# Sequence changes in a minibinder against FabZ

The target is an archaeal 3-hydroxyacyl-ACP dehydratase, FabZ.

Target sequence: MRKIDDLKDEKGCLDMNALKQIIPYEYPFLMIDRVEILEKNKIVAIKNVTANEEFFKGHFAGFPIMPGALIVEGMGQAGTLLVRYNLENHYEKDVLAYKIREAKFKEPVFPGMQIKYELALMGQDERGAMLTAVASVNGKEVAEAQMMLAVVSRRDFRSKYSPVYK

Starting binder sequence: SEDDNKEPADLTDANIRRSAKRIIKKHFALVEPTVKNVELSIKVIEIFLQPDDEEAFDEDLEKYFQKLAKFGLEIFKELLKEAKKADQ

The predicted pose of the binder on its target:
Amino acid sequence: MRKIDDLKDEKGCLDMNALKQIIPYEYPFLMIDRVEILEKNKIVAIKNVTANEEFFKGHFAGFPIMPGALIVEGMGQAGTLLVRYNLENHYEKDVLAYKIREAKFKEPVFPGMQIKYELALMGQDERGAMLTAVASVNGKEVAEAQMMLAVVSRRDFRSKYSPVYK
Amino acid sequence: SEDDNKEPADLTDANIRRSAKRIIKKHFALVEPTVKNVELSIKVIEIFLQPDDEEAFDEDLEKYFQKLAKFGLEIFKELLKEAKKADQ
Repeated sequence: MRKIDDLKDEKGCLDMNALKQIIPYEYPFLMIDRVEILEKNKIVAIKNVTANEEFFKGHFAGFPIMPGALIVEGMGQAGTLLVRYNLENHYEKDVLAYKIREAKFKEPVFPGMQIKYELALMGQDERGAMLTAVASVNGKEVAEAQMMLAVVSRRDFRSKYSPVYK
Repeated sequence: SEDDNKEPADLTDANIRRSAKRIIKKHFALVEPTVKNVELSIKVIEIFLQPDDEEAFDEDLEKYFQKLAKFGLEIFKELLKEAKKADQ
């Protein structure tokens, strides 16, 4: 298993192929396209929002606007990557949303916009982490939230909730 | 099995207080403990403090996080006092 720092390019960025090796998400549910900054206490991630996004088919008929819940999902995906960056043997863990607080949606996000996610790690141990999250478009904040993520043993968690665990 | 009625050693109040101190020390090794930054830490941790919820999804994890947050808040309040004195 490769260390997260070994997946960075020469500029310290993580592209889509690197992201897929770190976090257990795939398109169309993968809501970040690349990471521009990954440090022990912060992450900056990018989502390009295009007219081809599957969620625009239903949200809304005749008026494509990115669902606020999916903006928060992008915050969570960037958050789990930052948490995993601070874990030994992160592949043996599941990182789960535990609490999301104070979610605010300030501006709509339309097709053609690029979201910049900026998350700061406020504290972490082997059981969980607290993070602040801000999403912006062209330097203007479109959403914010405070997040608590739980860290659990992958094997123990999946065995407990999967009566047919392979 | 003998430990069914006792907290594991790493989950005692004393150990959780040490964990809170360690977490906060790591944070302020990366972020200067100014009045502004300590106040932000207090604001964020207070968002997650909740009354006890006996029906929480994972009662042991919730108890751990609530204790960790309460002890962390105590430490932040002391750091805030020190930061304000340094500004005078």

All structures and binding effects described here are computational predictions, with no experimental measurement behind them.

## Design 1

After changing binder aspartate 10 to tyrosine, leucine 40 to arginine and tyrosine 64 to tryptophan, predicted affinity is lower, and the starting design remains the incumbent. Loop position 10 trades its salt bridge with target Arg127 for a hydrogen bond and packing. In helix 2, Arg40 loses leucine's contact with target Met122. In helix 3, Trp64 still packs but, lacking a hydroxyl, drops the hydrogen bond to target Asp125. Any of these losses could contribute.

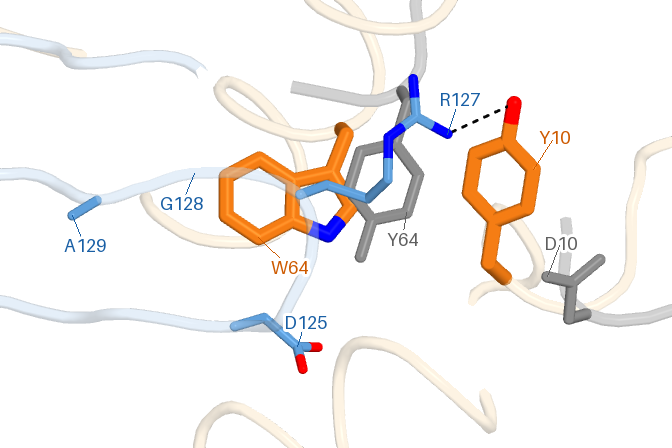
Tyrosine 64 to tryptophan and aspartate 10 to tyrosine near target Asp125, Arg127, Gly128 and Ala129, with old side chains gray, new ones orange and target residues blue. These views use one predicted model apiece and draw its polar contacts as dashes; the description keeps to bonds found in a majority of the models.

## Design 2

Changing glutamate 7 to alanine is predicted to be neutral for binding and is not kept. Neither side chain at this loop position makes steady contact with the target.

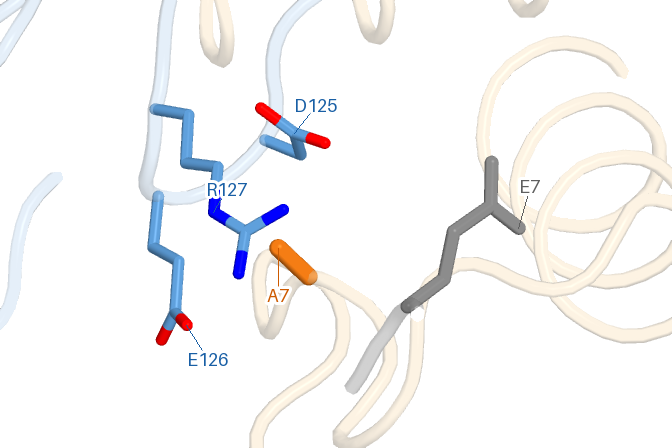
Glutamate 7 to alanine, with the old binder superposed on the new pose and target Asp125, Glu126 and Arg127 drawn.

## Design 3

The computed effect of leucine 61 to valine on affinity is strongly detrimental, and the incumbent stands. From helix 3, leucine packs against target Tyr98 and Arg127, whereas valine reaches only Tyr98. Valine's shorter reach and its β-branching, which helices accommodate poorly, may both matter.

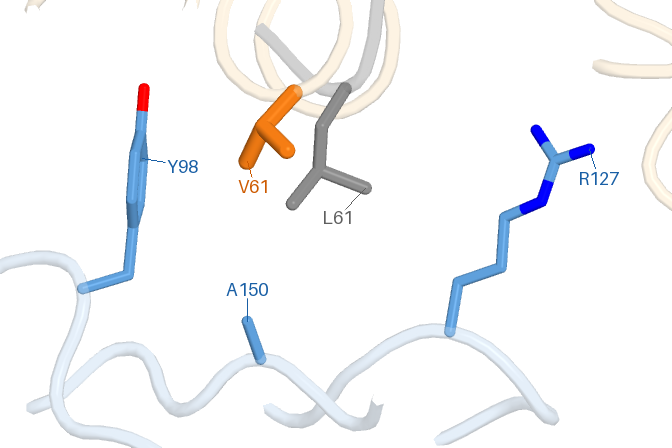
Leucine 61 to valine, with target Tyr98, Arg127 and Ala150.

## Design 4

For histidine 27 to methionine, the prediction is much worse binding, so histidine stays. Its ring rests on target Met122 from helix 1, while the variant cannot be placed reliably on the target. A flexible chain may substitute poorly for a flat ring here, although the uncertain pose leaves this untested.

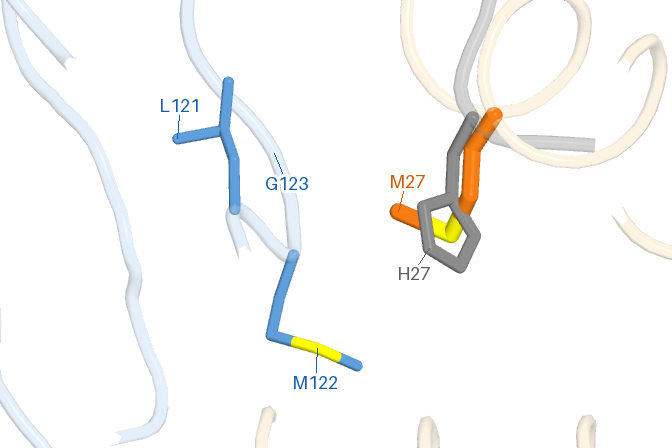
Histidine 27 to methionine, with the variant superposed on the earlier pose beside target Leu121, Met122 and Gly123.

## Design 5

With glutamate 62 changed to isoleucine, the binder is impaired in modelled binding relative to the incumbent, which is retained. This helix 3 glutamate hydrogen-bonds to target Tyr98 and forms a salt bridge with target Lys99. Isoleucine offers only packing on Tyr98, apparently too little to replace those polar interactions.

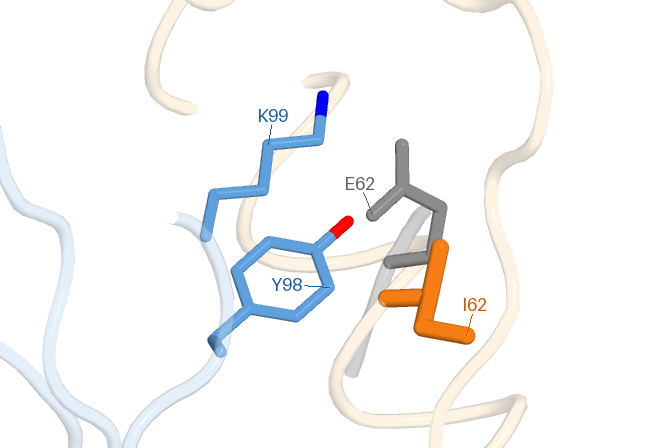
Glutamate 62 to isoleucine, with target Tyr98 and Lys99.

## Design 6

After changing serine 19 to glutamine, predicted affinity is higher, and this design becomes the incumbent. The helix 1 serine has no stable target contact, whereas glutamine hydrogen-bonds to target Asp125 and Glu126. Its longer side chain probably brings an amide donor within reach of this acidic patch.

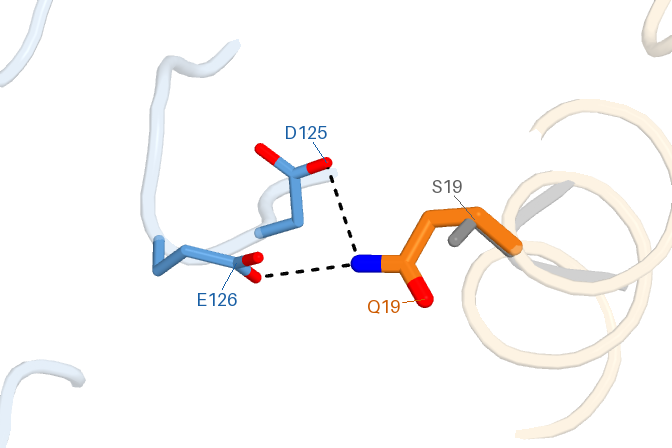
Serine 19 to glutamine, with target Asp125 and Glu126.

## Design 7

Changing leucine 40 to lysine, isoleucine 45 to leucine and glutamine 50 to glutamate is predicted to destabilize binding, and none is kept. In helix 2, positions 40 and 45 still pack on target Met122 and Met130, respectively, and loop position 50 still only grazes target Arg101. The contacts do not explain the decline.

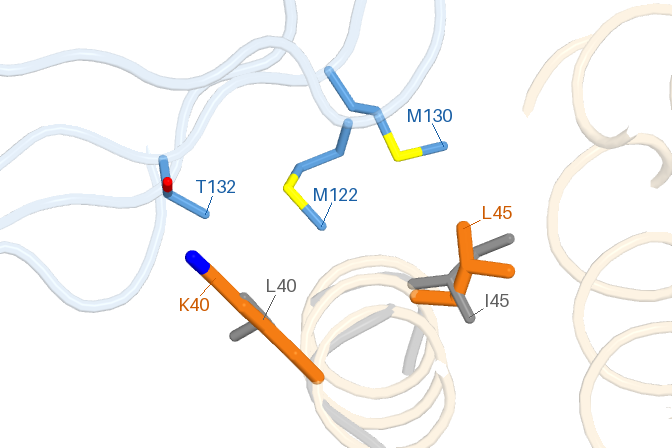
Leucine 40 to lysine and isoleucine 45 to leucine, with target Met122, Met130 and Thr132.

## Design 8

The combined effect of leucine 30 to serine, serine 41 to leucine and phenylalanine 65 to glutamine on computed affinity is strongly detrimental, leaving the incumbent in place. Ser30 in helix 1 replaces packing on target Asn41 with a hydrogen bond, and Leu41 in helix 2 packs on target Met122 while binder Leu40 loses that contact. In helix 3, Phe65 lies against target Tyr98, Arg127, Gly128 and Met148, of which glutamine retains only Met148. Losing the ring is a plausible cause, but it is not tested alone.

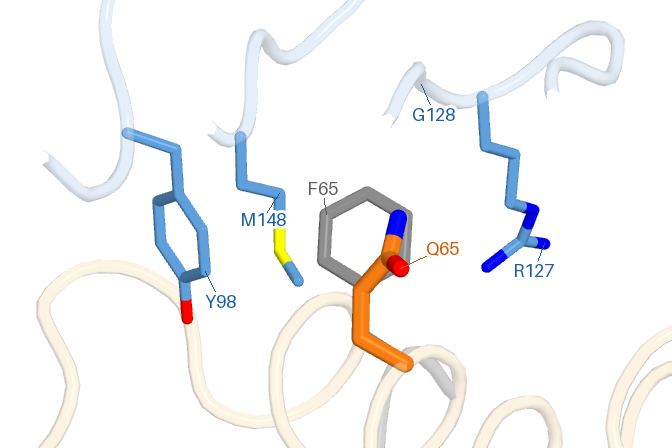
Phenylalanine 65 to glutamine, with target Tyr98, Arg127, Gly128 and Met148.

## Design 9

For glutamate 2 to phenylalanine, isoleucine 23 to methionine and leucine 61 to isoleucine, the prediction is much worse binding, and the changes are discarded. In the incumbent, loop residue Glu2 has no steady target contact, Ile23 in helix 1 covers target Gly123, Gln124 and Asp125, and Leu61 packs on target Arg127. The variant has no dependable pose, so its new contacts cannot be assessed.

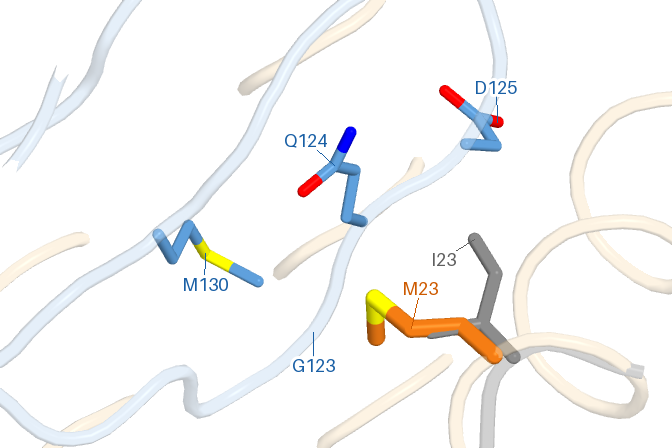
Isoleucine 23 to methionine, with target Gly123, Gln124, Asp125 and Met130.

## Design 10

With leucine 68 changed to methionine, modelled binding is weaker than in the incumbent, so leucine stays. Both helix 3 side chains merely brush target Asp125. The effect may be indirect: binder Gln19 loses its hydrogen bond to target Glu126, which instead pairs with binder Arg22.

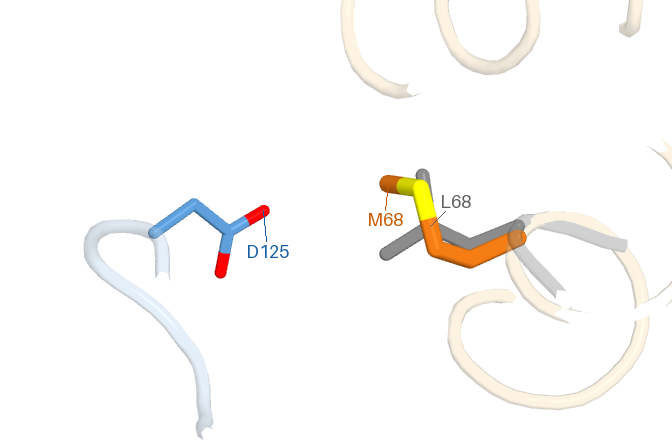
Leucine 68 to methionine, with target Asp125.

## Design 11

After changing aspartate 52 to glutamine, aspartate 58 to isoleucine and leucine 61 to isoleucine, predicted affinity is far lower, and the incumbent is retained. In the loop before helix 3, Gln52 forfeits a salt bridge with target Arg101, while Ile58 gains packing on target Leu96 and Val152. Position 61 shifts from target Arg127 to Tyr98 and Ala150. The changes cannot be separated, but the result resembles the earlier ones with β-branched residues at 61.

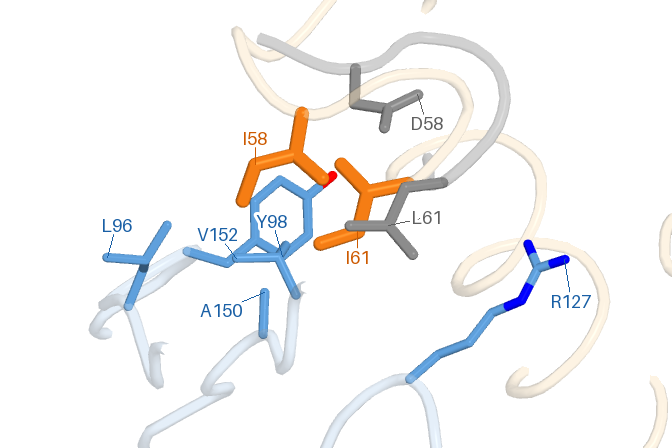
Leucine 61 to isoleucine and aspartate 58 to isoleucine, with target Leu96, Tyr98, Arg127, Ala150 and Val152.

## Design 12

Changing isoleucine 45 to valine is computed to be roughly neutral for binding and is not adopted. The smaller side chain still packs on target Met130, suggesting that the extra carbon is dispensable. A backbone hydrogen bond from binder Ile47 to target Arg101 disappears without evident cost.

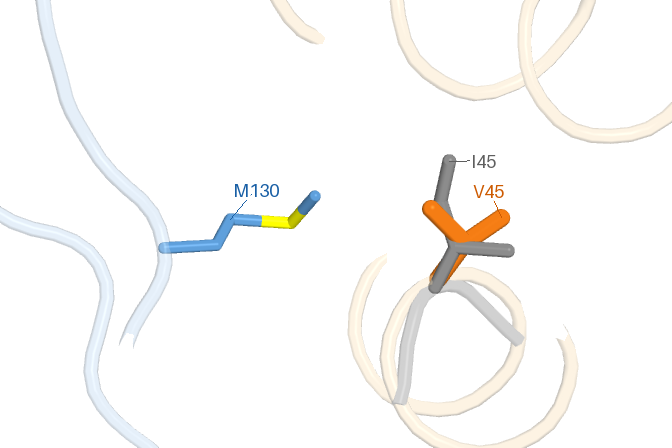
Isoleucine 45 to valine, with target Met130.

## Design 13

The predicted effect of glutamate 55 to proline on affinity is beneficial, making this design the incumbent. Glutamate has no lasting target contact, and proline only skims target Tyr98. However, neighboring binder Asp53 gains a salt bridge, and Glu54 a backbone hydrogen bond, both with target Lys99. Binder Arg22 also pairs with target Glu126, while binder Asp52 releases target Arg101. Proline's restricted backbone may hold the loop in a favorable shape.

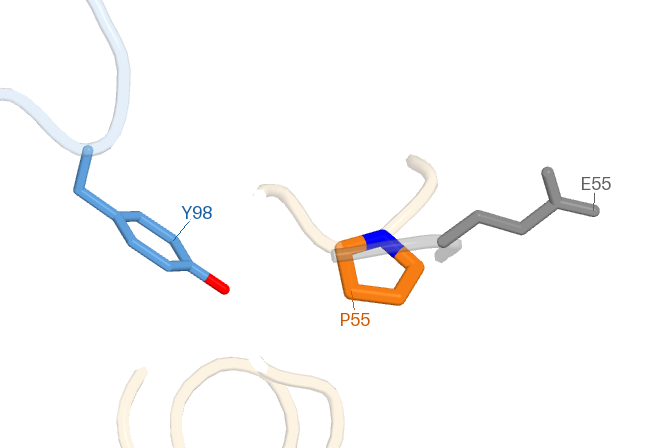
Glutamate 55 to proline, with target Tyr98.

## Design 14

For serine 1 to valine, phenylalanine 48 to tyrosine and phenylalanine 57 to glycine, the prediction is worse binding, and none is carried forward. Position 1 stays clear of the target. In helix 2, Tyr48 gains a backbone hydrogen bond to target Arg101 but loses packing on Arg101, Gln146 and Met147. Gly57 gives up the ring that covers target Leu96, Tyr98 and Ala150, and the backbone hydrogen bonds from binder Glu54 and Asp58 to the target vanish. Reduced packing and a looser loop could both contribute.

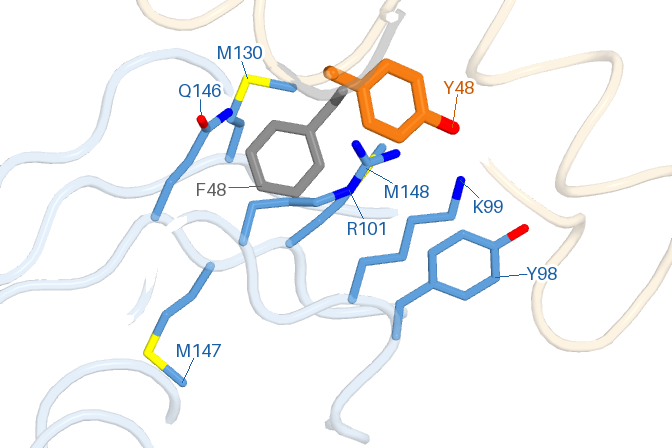
Phenylalanine 48 to tyrosine, with target Tyr98, Lys99, Arg101, Met130, Gln146, Met147 and Met148.

## Design 15

With glutamate 7 changed to alanine, alanine 69 to leucine and phenylalanine 76 to asparagine, the binder is improved in modelled binding and replaces the incumbent. Loop position 7 and helix 3 position 76 have no steady target contact before or after. Leu69, also in helix 3, adds a hydrophobic side chain that lightly touches target Met130 and Met148, while binder Leu61 and Tyr64 lose packing on target Arg127 and Asp125, respectively. These contacts do not clearly explain the gain, and no single change can be credited.

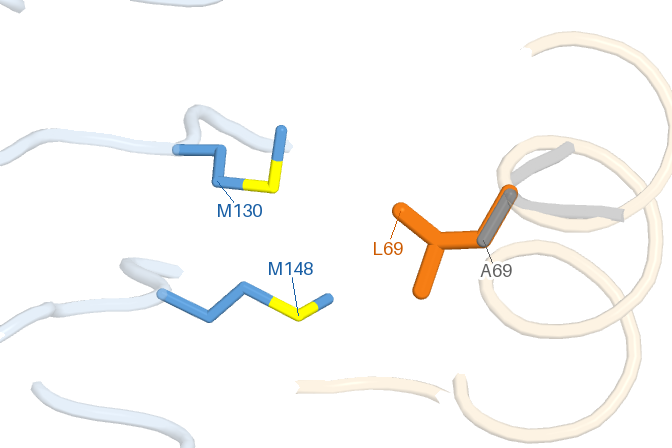
Alanine 69 to leucine, with target Met130 and Met148.

## Final design and target preferences

Design 15 is the best overall, with a confidently modelled interface and much stronger predicted binding than the starting binder. It carries Ala7, Gln19, Pro55, Leu69 and Asn76.

Final binder sequence: SEDDNKAPADLTDANIRRQAKRIIKKHFALVEPTVKNVELSIKVIEIFLQPDDEPAFDEDLEKYFQKLLKFGLEINKELLKEAKKADQ

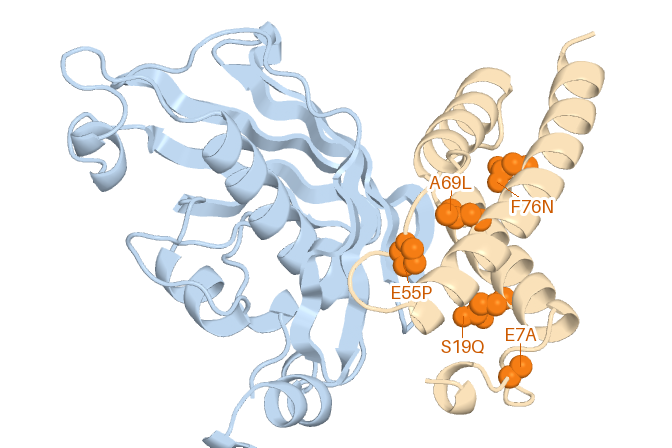
The final complex, with the target pale blue, the binder pale orange and side chains that differ from the start as orange spheres.

The predictions favor nonpolar packing across the target's strands. Binder Phe48, Phe57 and Phe65 supply aromatic rings over the surface around target Tyr98, Met130 and Met148, with Leu61 alongside. Binder His27, Leu40 and Val44 gather on target Met122, and binder Ile23 covers the adjoining stretch.

Around this packing, the models favor matched polar groups: a long hydrogen-bond donor at binder position 19 for target Asp125 and Glu126, tyrosine at 64 for Asp125, and carboxylates at 53 and 62 for the basic patch of target Lys99 and Arg101. Proline at 55 appears to support the loop that binds there.

Valine at 61, methionine at 27 or 68 and isoleucine at 62 each weaken predicted binding alone and are best avoided. Replacing the interface phenylalanines, or placing a basic residue at 40 or isoleucine at 61, also appears unfavorable, although that evidence comes only from combined changes.